Q: An isoleucine on a loop of the target sits among several binder side chains. The target is an F5/8 type C domain-containing protein from a Deltaproteobacteria bacterium, and the design is a 66-residue minibinder.

Target: MSGQLLNVTRSILTVTGNANLSSWQAGKDALDVLGYAGVRFDFGLKVYVLQGVTSPDVTVKLYTSMYNDDNDGTWVLLGSFAQVTASNTTKTLSVTSGVLRYVKWKIEYTDMTLVSFEVLGVAW

Starting binder: FNNFLSKEQLVKALSNMSPRQREQFVAQLREKMGAGEGIASTKPAHQRAFERMIDEALRRVEEAEQ

How are its variants judged?

A: Structures and binding changes alike are computed, with nothing measured in the lab. Each variant is built on the incumbent, the best design so far, and compared with it.

Q: Binder Phe25, in helix 2, packs against target Ile12, Val49 and Ser116. Would threonine in place of Phe25 bind less well than the incumbent?

A: Yes, predicted binding is far weaker, and no reliable pose emerges. Threonine is probably too short and polar to cover that patch.

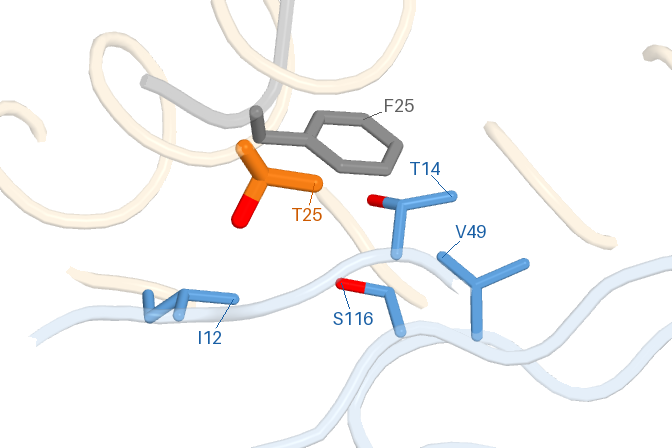
Threonine in place of Phe25 near target Ile12, Val49 and Ser116, with the old side chain gray, the new one orange and target residues blue. Throughout, dashed lines are the polar contacts of just the one model drawn; some don't hold up in repeat predictions, and the text doesn't count them.

Q: Binder loop residue Leu5 rests on target Gln51. Does asparagine in place of Leu5, with leucine in place of Phe25, gain affinity?

A: No, predicted affinity falls sharply, leaving the pose uncertain. Leucine may be a poor substitute for a flat ring, but either mutation could be responsible.

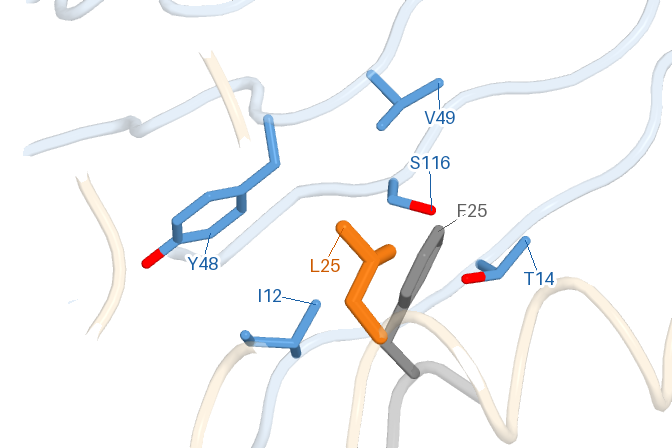
Leucine in place of Phe25, near target Ile12, Tyr48 and Val49.

Q: Claim: lysine in place of Phe25 makes a better binder. Agree or disagree?

A: Disagree; it is predicted to bind far worse, with no dependable placement. A charge is probably costly against target Ile12 and Val49.

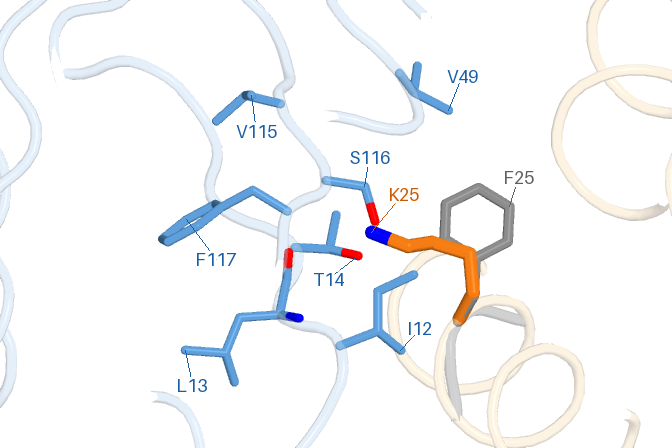
Lysine in place of Phe25, overlaid on the earlier pose near target Ile12, Val49 and Ser116.

Q: Binder Met17, in the loop before helix 2, touches target Ile12 and Tyr48. What is expected of tryptophan in place of Met17?

A: Probably much diminished binding, and the modelled pose is unreliable. A bulky, rigid ring may not fit where flexible methionine does.

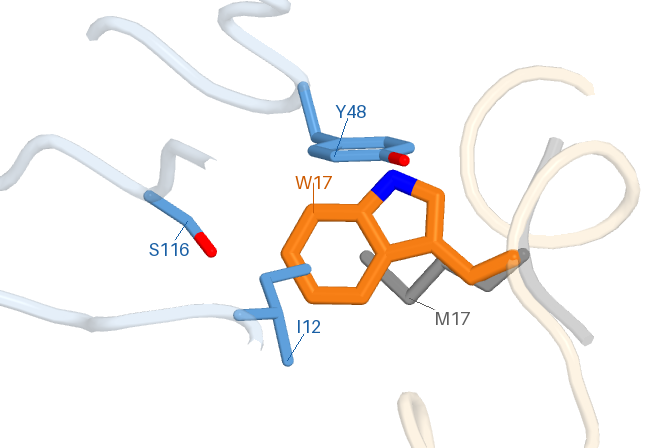
Tryptophan in place of Met17, overlaid on the earlier pose near target Ile12 and Tyr48.

Q: In binder helix 2, Gln28 hydrogen-bonds to the backbone of target Ile12 and Thr14 and to Thr14's side chain, while Lys32 packs on target Thr14 and Thr16. Verdict on histidine in place of Gln28 with aspartate in place of Lys32?

A: Highly detrimental in the prediction, with no convincing pose. Histidine may miss the amide's hydrogen bonds, and aspartate offers little packing surface; their effects cannot be separated.

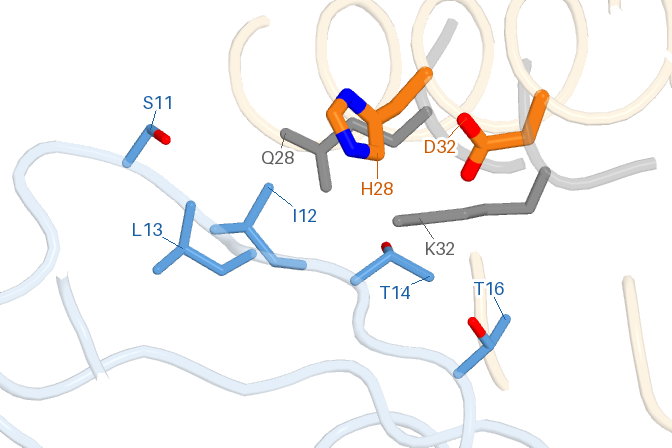
Histidine in place of Gln28 and aspartate in place of Lys32, overlaid on the earlier pose near target Ile12, Thr14 and Thr16.

Q: True or false: glycine in place of Phe25 changes binding very little.

A: False; predicted binding deteriorates greatly and the placement is doubtful. Glycine presumably leaves the patch bare and loosens the helix.

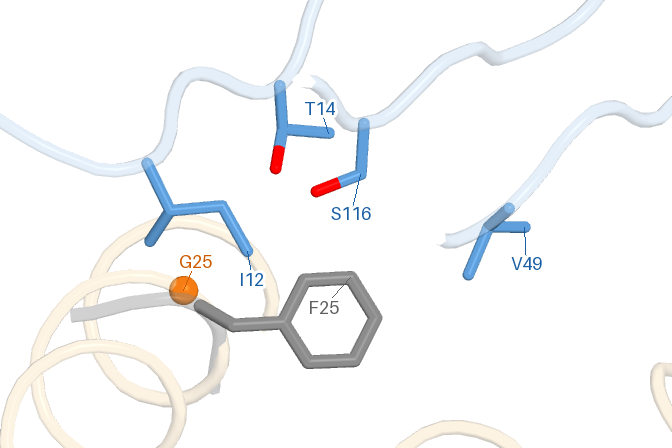
Glycine in place of Phe25, overlaid on the earlier pose near target Ile12, Val49 and Ser116.

Q: Gln9, in binder helix 1, hydrogen-bonds to target Gln51. Would lysine in place of Gln9, with leucine in place of Lys32, bind less well?

A: No, about as well by prediction, so the incumbent stays. Lys9 keeps the hydrogen bond, Leu32 touches only target Thr16, and binder Phe4 leaves target Leu114. Gains and losses may cancel.

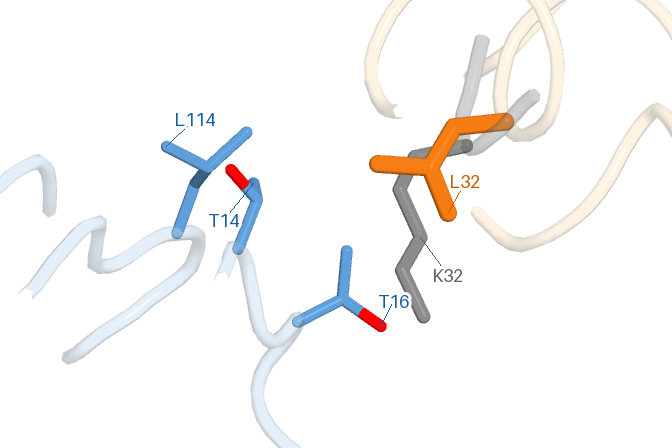
Leucine in place of Lys32, near target Thr14, Thr16 and Leu114.

Q: Is histidine in place of Phe25 a gain-of-affinity mutation?

A: No, it greatly reduces predicted affinity and yields no trustworthy pose. A ring alone seems insufficient when it is smaller and more polar.

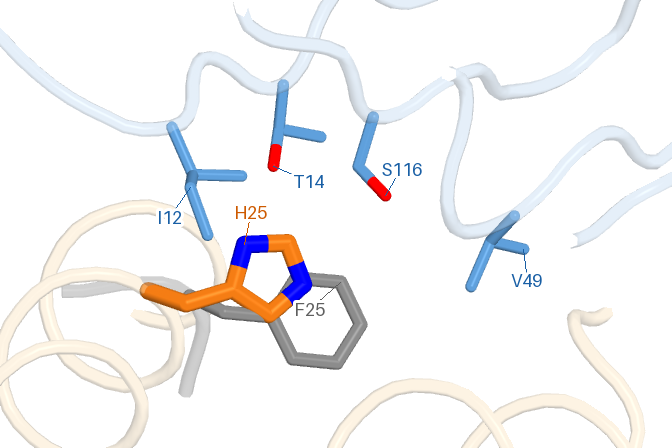
Histidine in place of Phe25, near target Ile12, Val49 and Ser116.

Q: Claim: isoleucine in place of Lys32, beside the target's Thr14 and Thr16, makes a better binder. Agree?

A: Agree, it is predicted to bind better and becomes the incumbent. Ile32 retains both contacts, and its branched, uncharged side chain probably suits the threonines' methyl groups.

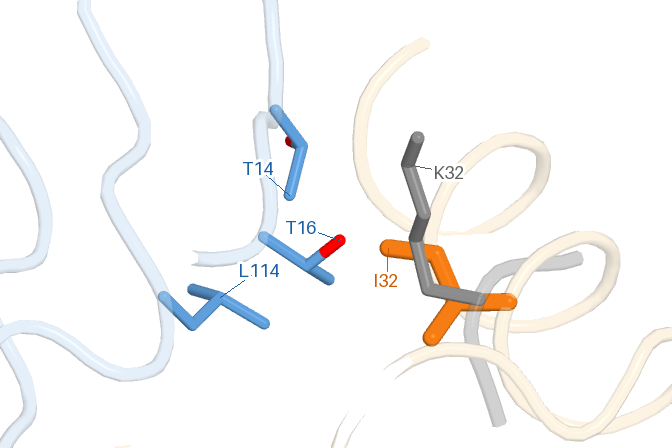
Isoleucine in place of Lys32, near target Thr14 and Thr16.

Q: Binder loop residue Asn3 grazes target Gln51, where Leu5 packs. What is expected of proline in place of Asn3 with methionine in place of Leu5?

A: Probably improved binding, and both carry forward. Pro3 makes no lasting contact, while Met5 stays on Gln51. Binder Phe4 gains target Thr16, and binder Gln21 gains target Ile12. Proline may stiffen the loop, though neither mutation is isolated.

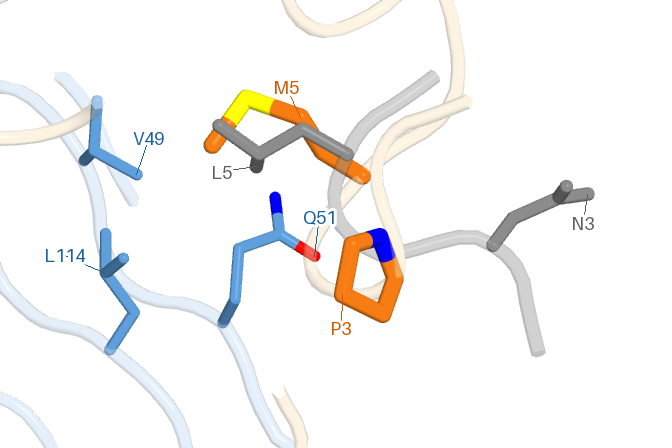
Methionine in place of Leu5 and proline in place of Asn3, near target Val49, Gln51 and Leu114.

Q: Binder loop residue Ile39 has no steady target contact. Verdict on proline in place of Ile39, with isoleucine in place of Met5, the residue on target Gln51?

A: Detrimental, as modelled. Pro39 also makes no steady contact, and Ile5 only brushes target Val49. Binder Phe4 loses target Thr16 and Thr113, which may help outweigh new hydrogen bonds elsewhere.

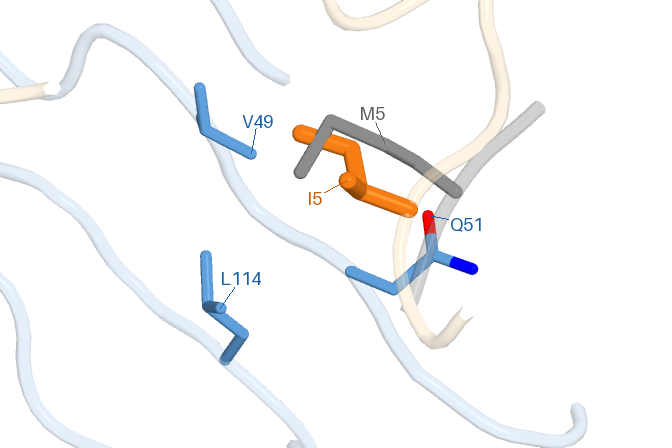
Isoleucine in place of Met5, near target Val49 and Gln51.

Q: Binder loop residue Phe4 packs on target Thr16, Thr113 and Leu114. True or false: tryptophan in place of Phe4, with isoleucine in place of Met5, changes little.

A: False; predicted binding deteriorates. Trp4 keeps only Leu114, and Ile5 trades target Gln51 for Val49. The loop may seat less well, through either mutation.

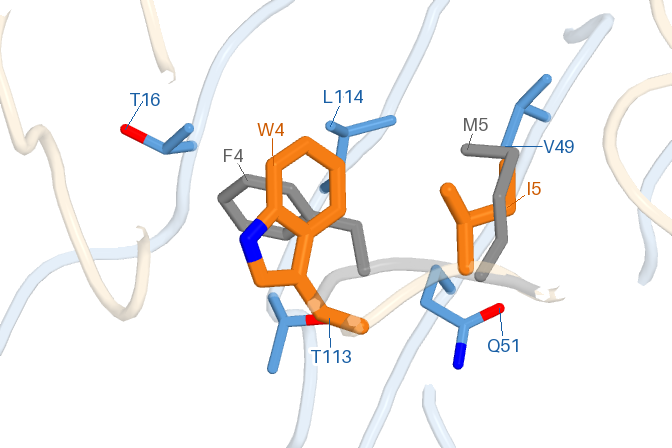
Tryptophan in place of Phe4 and isoleucine in place of Met5, near target Val49, Gln51 and Leu114.

Q: Would histidine in place of Phe4 bind less well?

A: Yes, less well in the prediction. His4 gives up the packing for a backbone hydrogen bond to target Gln51. Its polar ring probably suits the surface around target Leu114 poorly.

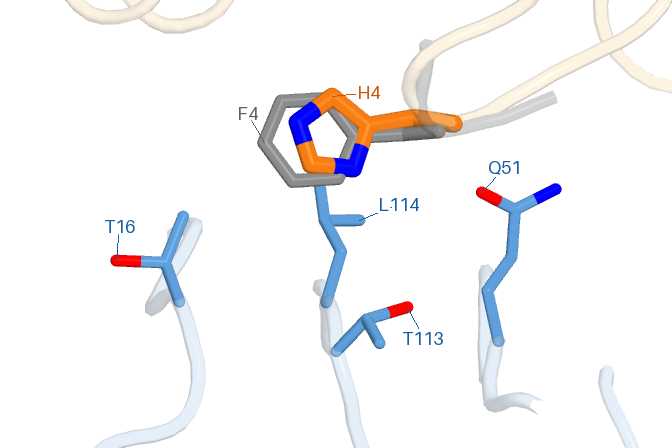
Histidine in place of Phe4, near target Thr16, Gln51 and Leu114.

Q: Does tryptophan in place of Phe4 gain affinity on its own?

A: No, predicted affinity is about unchanged, and Phe4 stays. Trp4 covers target Thr113 and Leu114, so a large ring seems tolerated. That points to Ile5 as the liability in the earlier pairing.

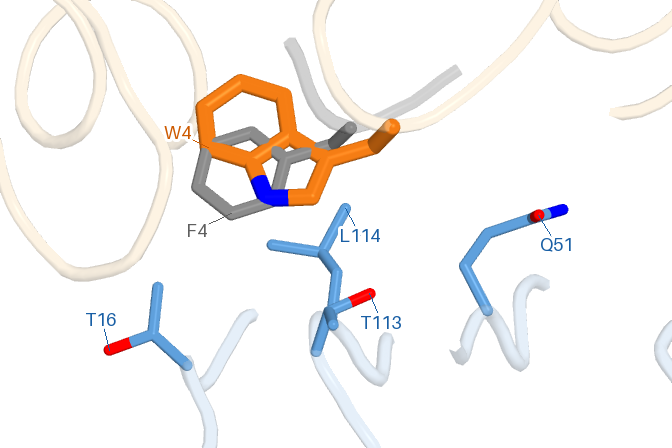
Tryptophan in place of Phe4, near target Thr113 and Leu114.

Q: Gln24, in binder helix 2, leans on target Ile12. Claim: leucine in place of Gln24, with methionine in place of Phe4, binds better. Agree?

A: Disagree; it is predicted to be about equal and is not kept. Leu24 still meets Ile12, while Met4 only skims target Gln51 and Leu114. New contacts, from binder Met5 to target Val49 and binder Gln9 to Gln51, may compensate.

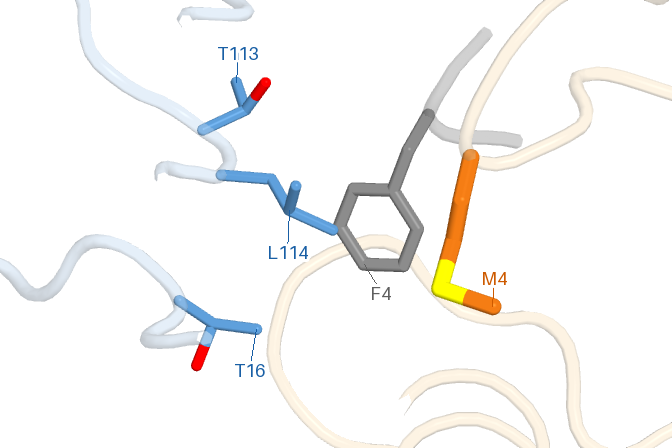
Methionine in place of Phe4, near target Thr16, Thr113 and Leu114.

Q: Leu29, in binder helix 2, lightly touches target Thr14 and Leu114. What is expected of tyrosine in place of Leu29, with isoleucine in place of Met5?

A: Probably improved binding; this becomes the incumbent. The pose shifts, with Tyr29 packing on Leu114 as binder Phe4 leaves it for target Pro56. Ile5 packs on target Val49 and Ser87, and the backbones of Phe4 and Ile5 hydrogen-bond to target Gln51. Tyrosine may free the loop to settle where isoleucine fits, but it is never tested alone.

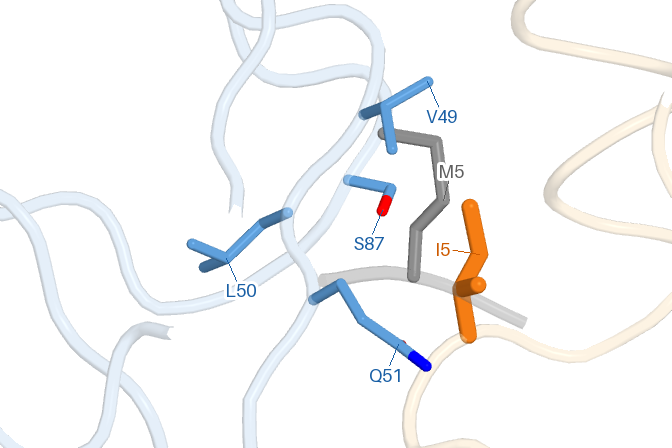
Isoleucine in place of Met5, with the old binder overlaid on the new pose near target Val49, Gln51 and Ser87.

Q: Gln21, in binder helix 2, packs on target Ile12 and hydrogen-bonds to target Glu118. Phe50, in helix 3, grazes target Val49 and Gln51. Verdict on serine in place of Gln21 with leucine in place of Phe50?

A: Strongly detrimental, by prediction. Ser21 keeps Ile12 but loses Glu118, and Leu50 has no stable target contact. Serine is probably too short for the hydrogen bond, though losing Phe50 could also unsettle the fold.

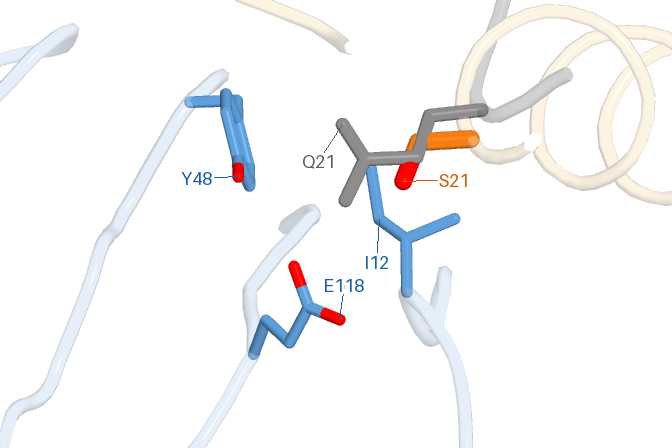
Serine in place of Gln21, near target Ile12, Tyr48 and Glu118.

Q: Binder Met17 still touches target Ile12 and Tyr48, and Gln28 still bonds to the target backbone. True or false: phenylalanine in place of Met17, with arginine in place of Gln28, changes little.

A: False; predicted binding deteriorates severely, and no credible pose remains. Both larger side chains may fit poorly, and either could account for it.

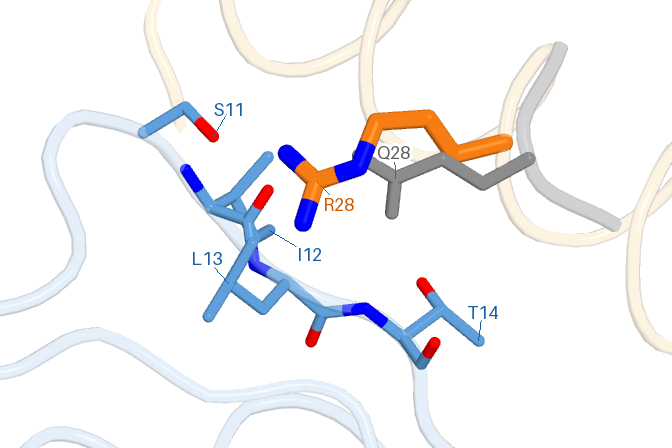
Arginine in place of Gln28, overlaid on the earlier pose near target Ile12, Leu13 and Thr14.

Q: Which design comes out best?

A: The one carrying Pro3, Ile5, Tyr29 and Ile32. It has a confidently modelled interface and is predicted to bind far better than the start.

Final binder: FNPFISKEQLVKALSNMSPRQREQFVAQYREIMGAGEGIASTKPAHQRAFERMIDEALRRVEEAEQ

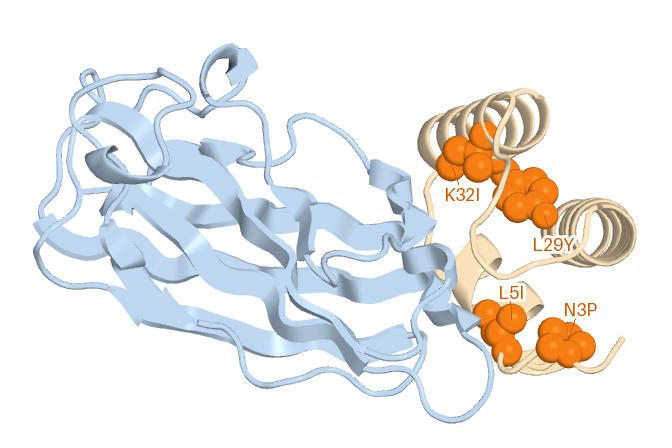
The final complex, with the target pale blue, the binder pale orange and side chains that differ from the start as orange spheres.

Q: What does this target want from a binder?

A: The predictions favor phenylalanine at binder position 25, against target Val49 and Ser116, and flexible methionine at 17, against target Ile12 and Tyr48. They favor glutamines at 28, for the target backbone around Thr14, and at 21, for target Glu118, although those are changed only in pairs.

Isoleucine at binder position 32 suits target Thr14 and Thr16. Tyrosine at 29 on target Leu114 is favored together with isoleucine at 5 on target Val49, in a loop that carries Pro3 and offers its backbone to target Gln51.

The predictions argue against smaller, polar or charged replacements for binder Phe25, bulky rings at 17, histidine at 4, and isoleucine at 5 without Tyr29.